A glutamate on a helix of the Bacteroidales antitoxin HigA sits amid the site studied here, hydrogen-bonded to both CDR1 and CDR2 of a nanobody (VHH) binder. Everything said here about structures and binding comes from computational prediction, not measurement.

Target sequence: MNTQTRHFFDPAKLPAVYHPGETLYEKLQEMGMEVKEFATKISIPEEVIVSVIKGQGSITPKMAETFEMITKIPAYMWLRHQKSYDDFIARKKTSL

Starting nanobody: EVQLVESGGGLVQAGGSLRLFCAASGFPVRFRTMAWLRQAPGKRREWVALINSGGVTLYADSVKDRFTISRDNAKNTVSLQMNSLKPEDTAIYFCARVRRTGPDLWGQGTQVTVSS

In silico complex, binder last:
């Protein structure tokens, strides 16, 4: 069934609520790598990686370096995304 | 294989309540930003509610305090509780999976009609 009736969507209306852990999960899916396998490869406890993927844990500089080694996404991009997310959360709290 | 299926729509009188469900297949909703959007006849599709992987929620001003988005990770569903419904809430409601650049997967939609 053609569902083209979904019409125009304005992406500028969606706020930047997207946690960098969602990007990590997407990349692992692209690579066909399980979260447990990834955590083992970078010697970080699985629960820490899961907390990041669940949008609860933050990406630290050390984590960003290890993410780069496996995902080939530069560490500075992980950290920039984390900062952007943290800034969004801070603004949300201020306006509530 | 990857899909979203909305359900729970229907006809309800103004002031009433309705709960919509979105069943996801092929990916876990707990790791994604999910959204409800709606489109009334002849109008642009507008966002209604969002929930990110960490449970942070946002609502359009027009539905704030009346609608609640939630996620059930065990059933792999997202739902929208709609209270104090108004005729202007009449629309087709769509569930969407959202990437940083915007929605990349949509359901077929479920009709909600609010009569006075």
């Amino acid at each position: 069934m053609n569902t083209q009736t979904r019409h125009f969507f304005d992406p500028a209306k969606l706020p930047a609520v997207y946690h960098p852990g969602e990007t990590l999960y997407e990349k692992l899916q692209e690579m066909g790598m399980e979260v447990k396998e990834f955590a083992t490869k970078i010697s970080i406890p699985e629960e820490v990686i899961v907390s990041v993927i669940k949008g609860q844990g933050s990406i630290t500089p050390k984590m960003a370096e290890t993410f780069e080694m496996i995902t080939k996404i530069p560490a500075y991009m992980w950290l920039r995304h984390q900062k952007s997310y943290d800034d969004f959360i801070a603004r949300k709290k201020t306006s509530l | 294989e990857v899909q979203l299926v909305e359900s729970g729509g229907g006809l309800v009188q103004a002031g009433g309540s309705l709960r919509l469900f979105c069943a996801a297949s092929g990916f876990p909703v707990r790791f994604r930003t999910m959204a409800w959007l709606r489109q009334a006849p002849g109008k642009r599709r507008e966002w209604v509610a969002l929930i990110n992987s960490g449970g942070v929620t946002l609502y359009a001003d027009s539905v704030k305090d009346r609608f609640t988005i939630s996620r059930d990770n065990a059933k792999n569903t997202v739902s929208l509780q709609m209270n104090s419904l108004k005729p202007e809430d009449t629309a087709i409601y769509f569930c969407a999976r959202v990437r940083r650049t915007g929605p990349d997967l949509w359901g077929q939609g479920t009709q909600v009609t609010v009569s006075s």

Numbering runs sequentially along each chain, not by an antibody scheme. That glutamate is target E22. Each mutant is built on the best design so far and compared with it.

In the prediction, R30E and R100P together render the binder stickier toward the target. In CDR1, R30 holds a positive charge near target K54, whereas E30 packs against that lysine and forms a salt bridge. In CDR3, P100 keeps the arginine's contact with target Y18 but gives up target H81, and binder T33 gains packing on Y18. Turning repulsion into attraction plausibly helps, though neither mutation can be credited alone. Both carry forward.

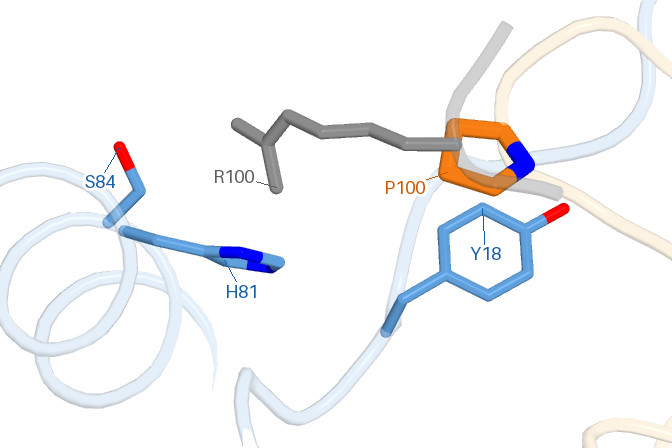
R100P beside target Y18, H81 and S84, with the old side chain in gray, the new one in orange and target residues in blue. Dashes in these pictures mark polar contacts in a single prediction; the discussion ignores those that don't recur across predictions.

As long as R99M is included, the binder is predicted to underperform the best design so far. R99, in CDR3, forms a salt bridge with target E26 and a backbone hydrogen bond with target Y18. Methionine merely rests against E26, probably a poor exchange beside an acidic group. R99 stays.

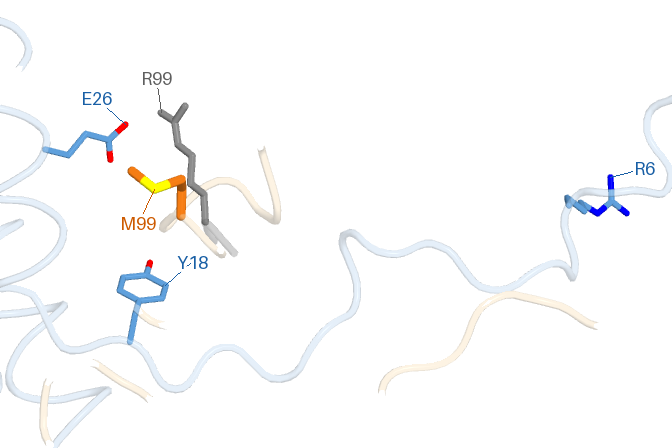
R99M with target R6, Y18 and E26.

Summary line: S53M and predicted binding to the target. Direction: steeply downward. S53, in CDR2, lies against target E22 and hydrogen-bonds to it through both backbone and side chain. The mutant has no reliable bound pose, perhaps because methionine needs more room and lacks the hydroxyl. It is dropped.

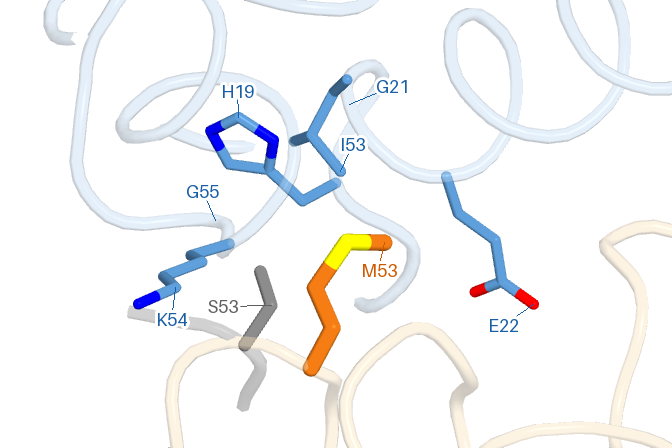
S53M with target H19, E22, I53 and K54.

As modelled, S53Y renders the binder far less sticky toward the target, again with no dependable pose. Tyrosine has a hydroxyl, but on a large ring that is unlikely to place it where serine meets target E22. The position appears to need a small side chain, and S53 stays.

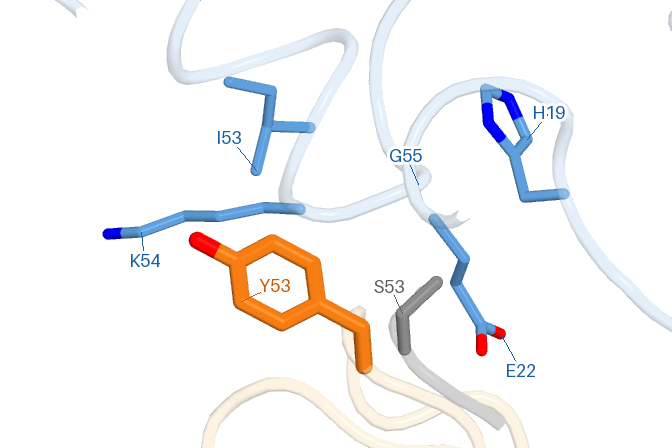
S53Y with target H19, E22, I53 and K54.

With L58Q included, the binder is expected to track the best design so far closely. L58, in CDR2, packs against target P15, V17 and F88. Glutamine only grazes these and target K92, and binder L50 loses contact with V17. The contacts do not explain why looser packing costs so little. The mutation is not kept.

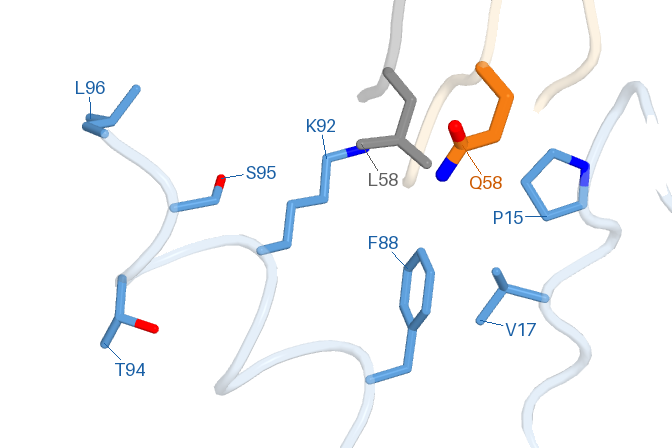
L58Q with target P15, V17, F88 and K92.

Summary line: V56I with T101N, and predicted binding. Direction: essentially none. In CDR2, V56 leans on target F88, while isoleucine meets target I89 and K92 instead, apparently swapping one greasy contact for another. At CDR3 position 101, neither threonine nor asparagine touches the target steadily. Neither mutation is kept.

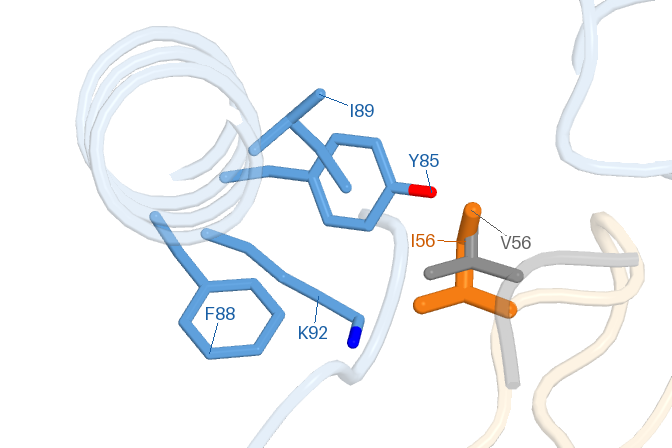
V56I with target Y85, F88, I89 and K92.

In the computed complex, F31M and R32L, both in CDR1, render the binder much less sticky. M31 meets the same target residues as the phenylalanine: Y25, I53 and K54. R32 only brushes target E22 and E26, whereas L32 packs on Y25, which binder P28 stops touching. A flexible methionine may fill the space less well than a flat ring, but the contacts hardly explain so large a loss, and the two mutations cannot be separated. Both are dropped.

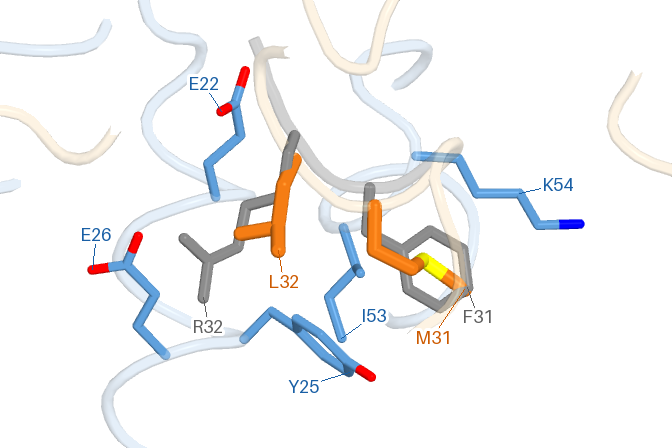
F31M and R32L with target E22, Y25, E26, I53 and K54.

As long as L58I is included, predicted binding stays about level with the best design so far. Isoleucine retains leucine's packing on target P15 and F88 and trades V17 for K92. This patch seems indifferent to how the side chain branches, and the mutation is not taken up.

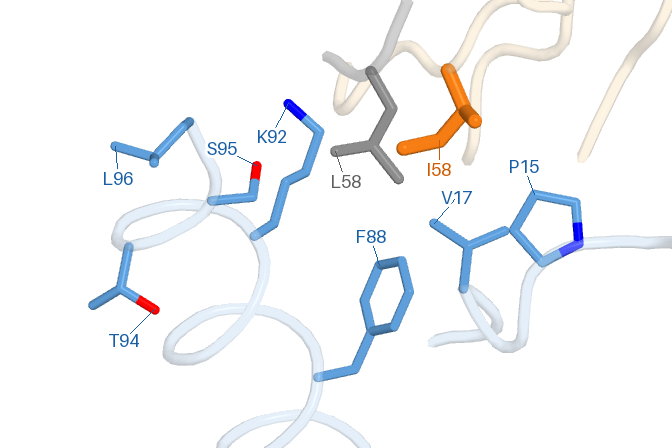
L58I with target P15, V17, F88 and K92.

Summary line: R32Y and predicted binding. Direction: upward. Where arginine skims target E22 and E26, tyrosine packs against target Y25 and hydrogen-bonds to target Q29, a pairing that suits a ring with a polar tip. The pose also shifts. Binder S53 gains a hydrogen bond to the backbone of target I53 and packing on target K54. Binder R99 gains a hydrogen bond to Q29 but loses its salt bridge to E26, and binder P28 leaves Y25. The benefit may come from this whole rearrangement. R32Y carries forward.

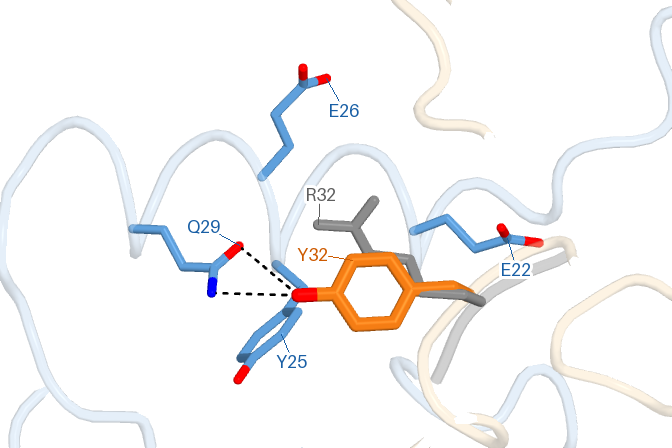
R32Y with target E22, Y25, E26 and Q29.

By prediction, P100F renders the binder less sticky toward the target. Proline now nestles against target Y18, E22 and T23, while phenylalanine scarcely reaches Y18. Binder R99 recovers its salt bridge to target E26, but other contacts go: binder E30's packing on target K54, and the hydrogen bonds from binder Y32 to target Q29 and from binder S53 to target I53. A compact, rigid residue probably seats CDR3 better, so P100 stays.

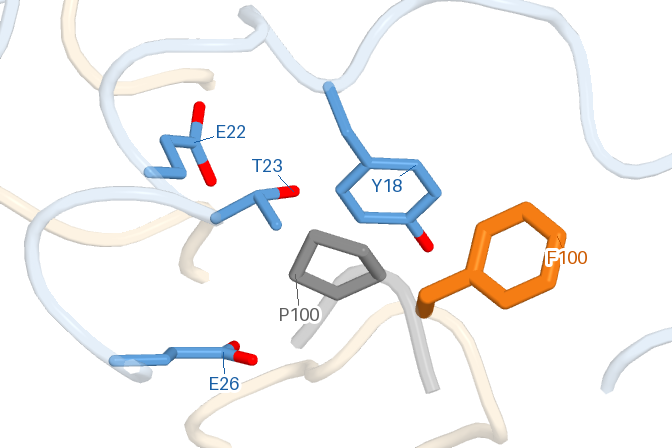
P100F with target Y18, E22, T23 and E26.

As long as T33F and G54D are included, the binder is predicted to fall far below the best design so far. T33, in CDR1, packs on target Y18 and hydrogen-bonds to target E22 through backbone and side chain. G54, in CDR2, bonds backbone to backbone with target K54. No trustworthy pose emerges for the mutant. Added bulk at either close approach could be responsible, and both mutations are dropped.

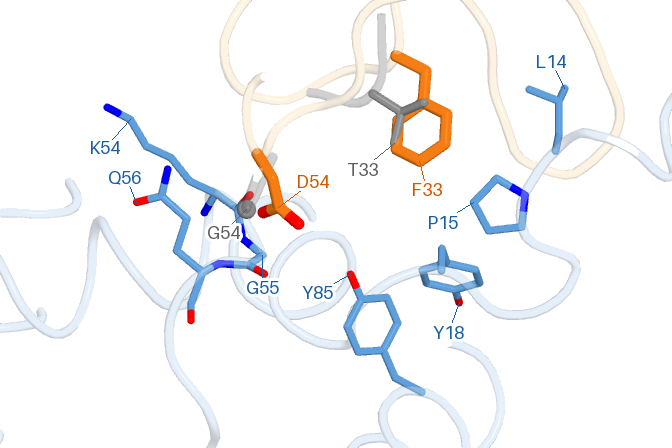
T33F and G54D with target P15, Y18, K54, G55 and Y85.

Summary line: F31L and predicted binding. Direction: downward. Phenylalanine spans target Y25, V50, I53 and K54, while leucine reaches only Y25 and K54. Binder E30 also loses packing on K54, binder L37 leaves target F9, and binder S53 loses its hydrogen bond to target I53. Hydrophobicity without a broad ring seems insufficient here. The mutation is discarded.

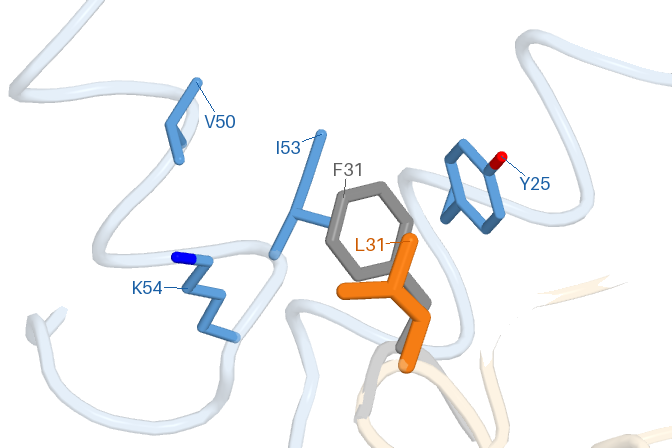
F31L with target Y25, V50, I53 and K54.

In the model, T33H renders the binder far less sticky, and no bound pose can be placed with confidence. Histidine can hydrogen-bond, but its ring probably cannot fit where threonine sits against target Y18 and E22. This suggests that bulk at position 33 could account for the T33F and G54D result, leaving the effect of G54D unknown. T33 stays.

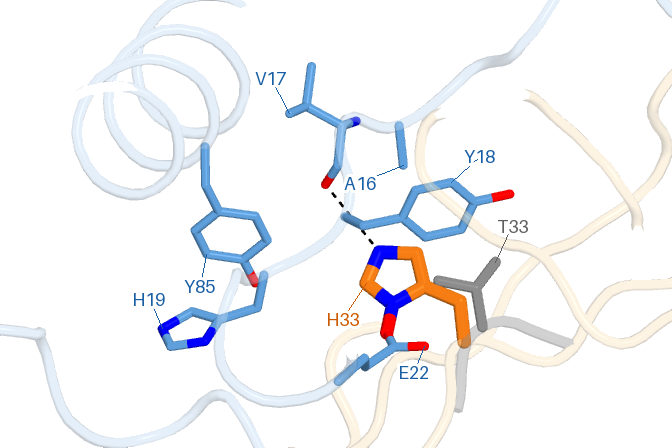
T33H with target V17, Y18, H19 and E22.

With R99Y included, the binder is expected to underperform the best design so far by a wide margin. R99 lies along target E26, hydrogen-bonds to target Q29 and bonds through its backbone to target Y18. The mutant yields no convincing pose. A stiff, uncharged ring presumably cannot follow the path of the long, flexible arginine, which stays.

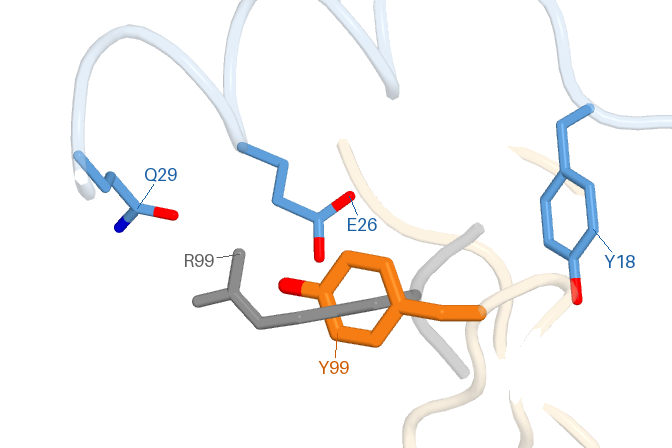
R99Y, laid onto the earlier design's pose, with target Y18, E26 and Q29.

Summary line: F31Y and predicted binding. Direction: upward. Tyrosine keeps the ring against target Y25, I53 and K54, although the contact with target V50 goes, as does binder S53's hydrogen bond to the I53 backbone. No new bond appears, so the contacts leave the gain unexplained. F31Y carries forward.

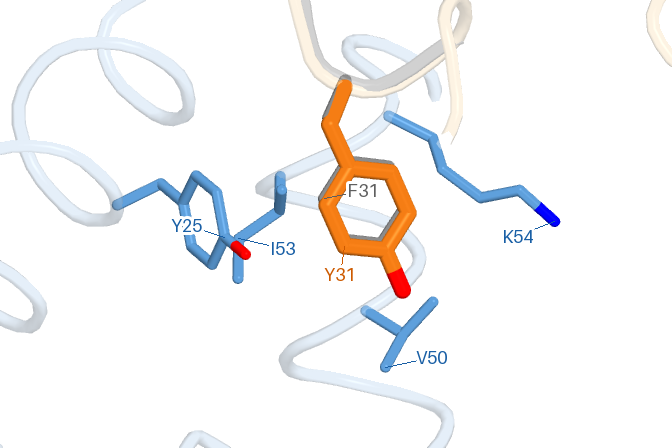
F31Y with target Y25, V50, I53 and K54.

Modelled in this newer background, R99M renders the binder less sticky toward the target. Methionine keeps the packing on target E26 but loses the hydrogen bonds to target Y18 and Q29. Arginine has no salt bridge to lose this time, so its value likely extends to its wider polar bonding. R99 stays.

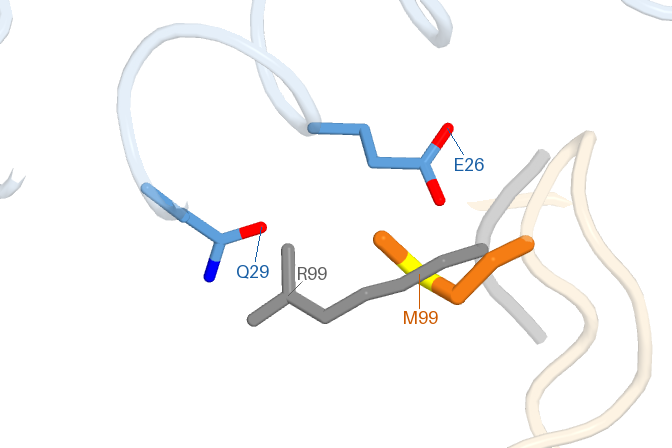
R99M with target E26 and Q29.

As long as L58Q is included alongside Y31 and Y32, the binder is predicted to outbind the best design so far. Leucine only packs on target P15, V17 and F88. Glutamine now hydrogen-bonds to the backbone of P15 and V17 while packing on target A16, V17 and F88, and binder P100 gains contact with target T23. The same mutation was neutral earlier, so the shifted pose may be what brings its amide within reach of the target loop. L58Q carries forward.

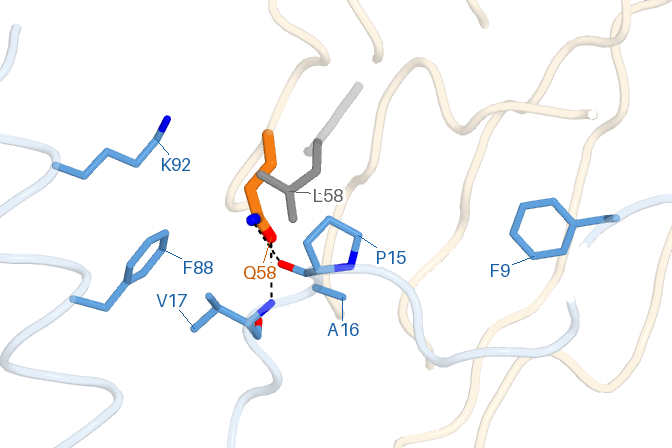
L58Q with target P15, A16, V17 and F88.

This mutant is the best overall, combining R30E, F31Y, R32Y, L58Q and R100P. It is predicted to bind far better than the starting nanobody, with a confidently modelled interface.

Final nanobody: EVQLVESGGGLVQAGGSLRLFCAASGFPVEYYTMAWLRQAPGKRREWVALINSGGVTQYADSVKDRFTISRDNAKNTVSLQMNSLKPEDTAIYFCARVRPTGPDLWGQGTQVTVSS

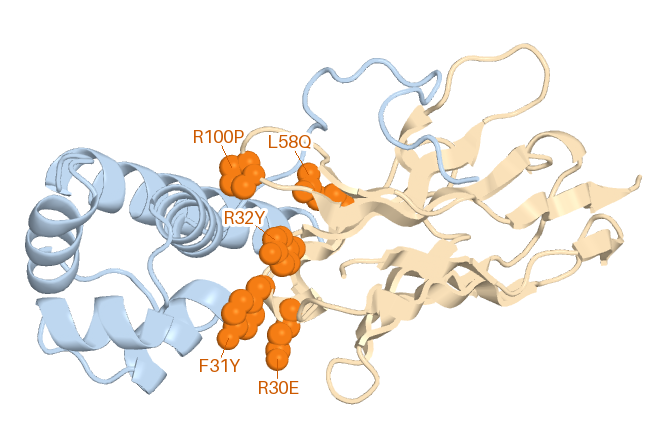
The final complex, with the target in pale blue, the binder in pale orange and side chains that differ from the start as orange spheres.

The predictions favor a binder that grips target E22 with small hydroxyl-bearing residues, T33 and S53. Next to them, binder G54 meets the backbone of target K54, and binder N52 hydrogen-bonds to target Y85 and the V17 backbone. They favor tyrosines at binder positions 31 and 32 against target Y25, with Y31 also covering target I53 and K54. An acidic residue at binder position 30 complements K54, though it is tested only together with R100P.

In CDR3, they favor arginine at 99 for its polar reach across target Y18, E26 and Q29, and compact proline at 100 against target Y18, E22 and T23. Along the target loop from L14 to V17, binder W47, L50, V98 and P103 supply nonpolar packing, and glutamine at 58 can satisfy backbone groups when the pose allows. Binder V56 supplies a small hydrophobic contact with target I89 and K92.

The predictions weigh most heavily against bulky side chains at binder positions 33 and 53 and tyrosine at 99. They also disfavor methionine at 99, phenylalanine at 100 and giving up the aromatic ring at 31.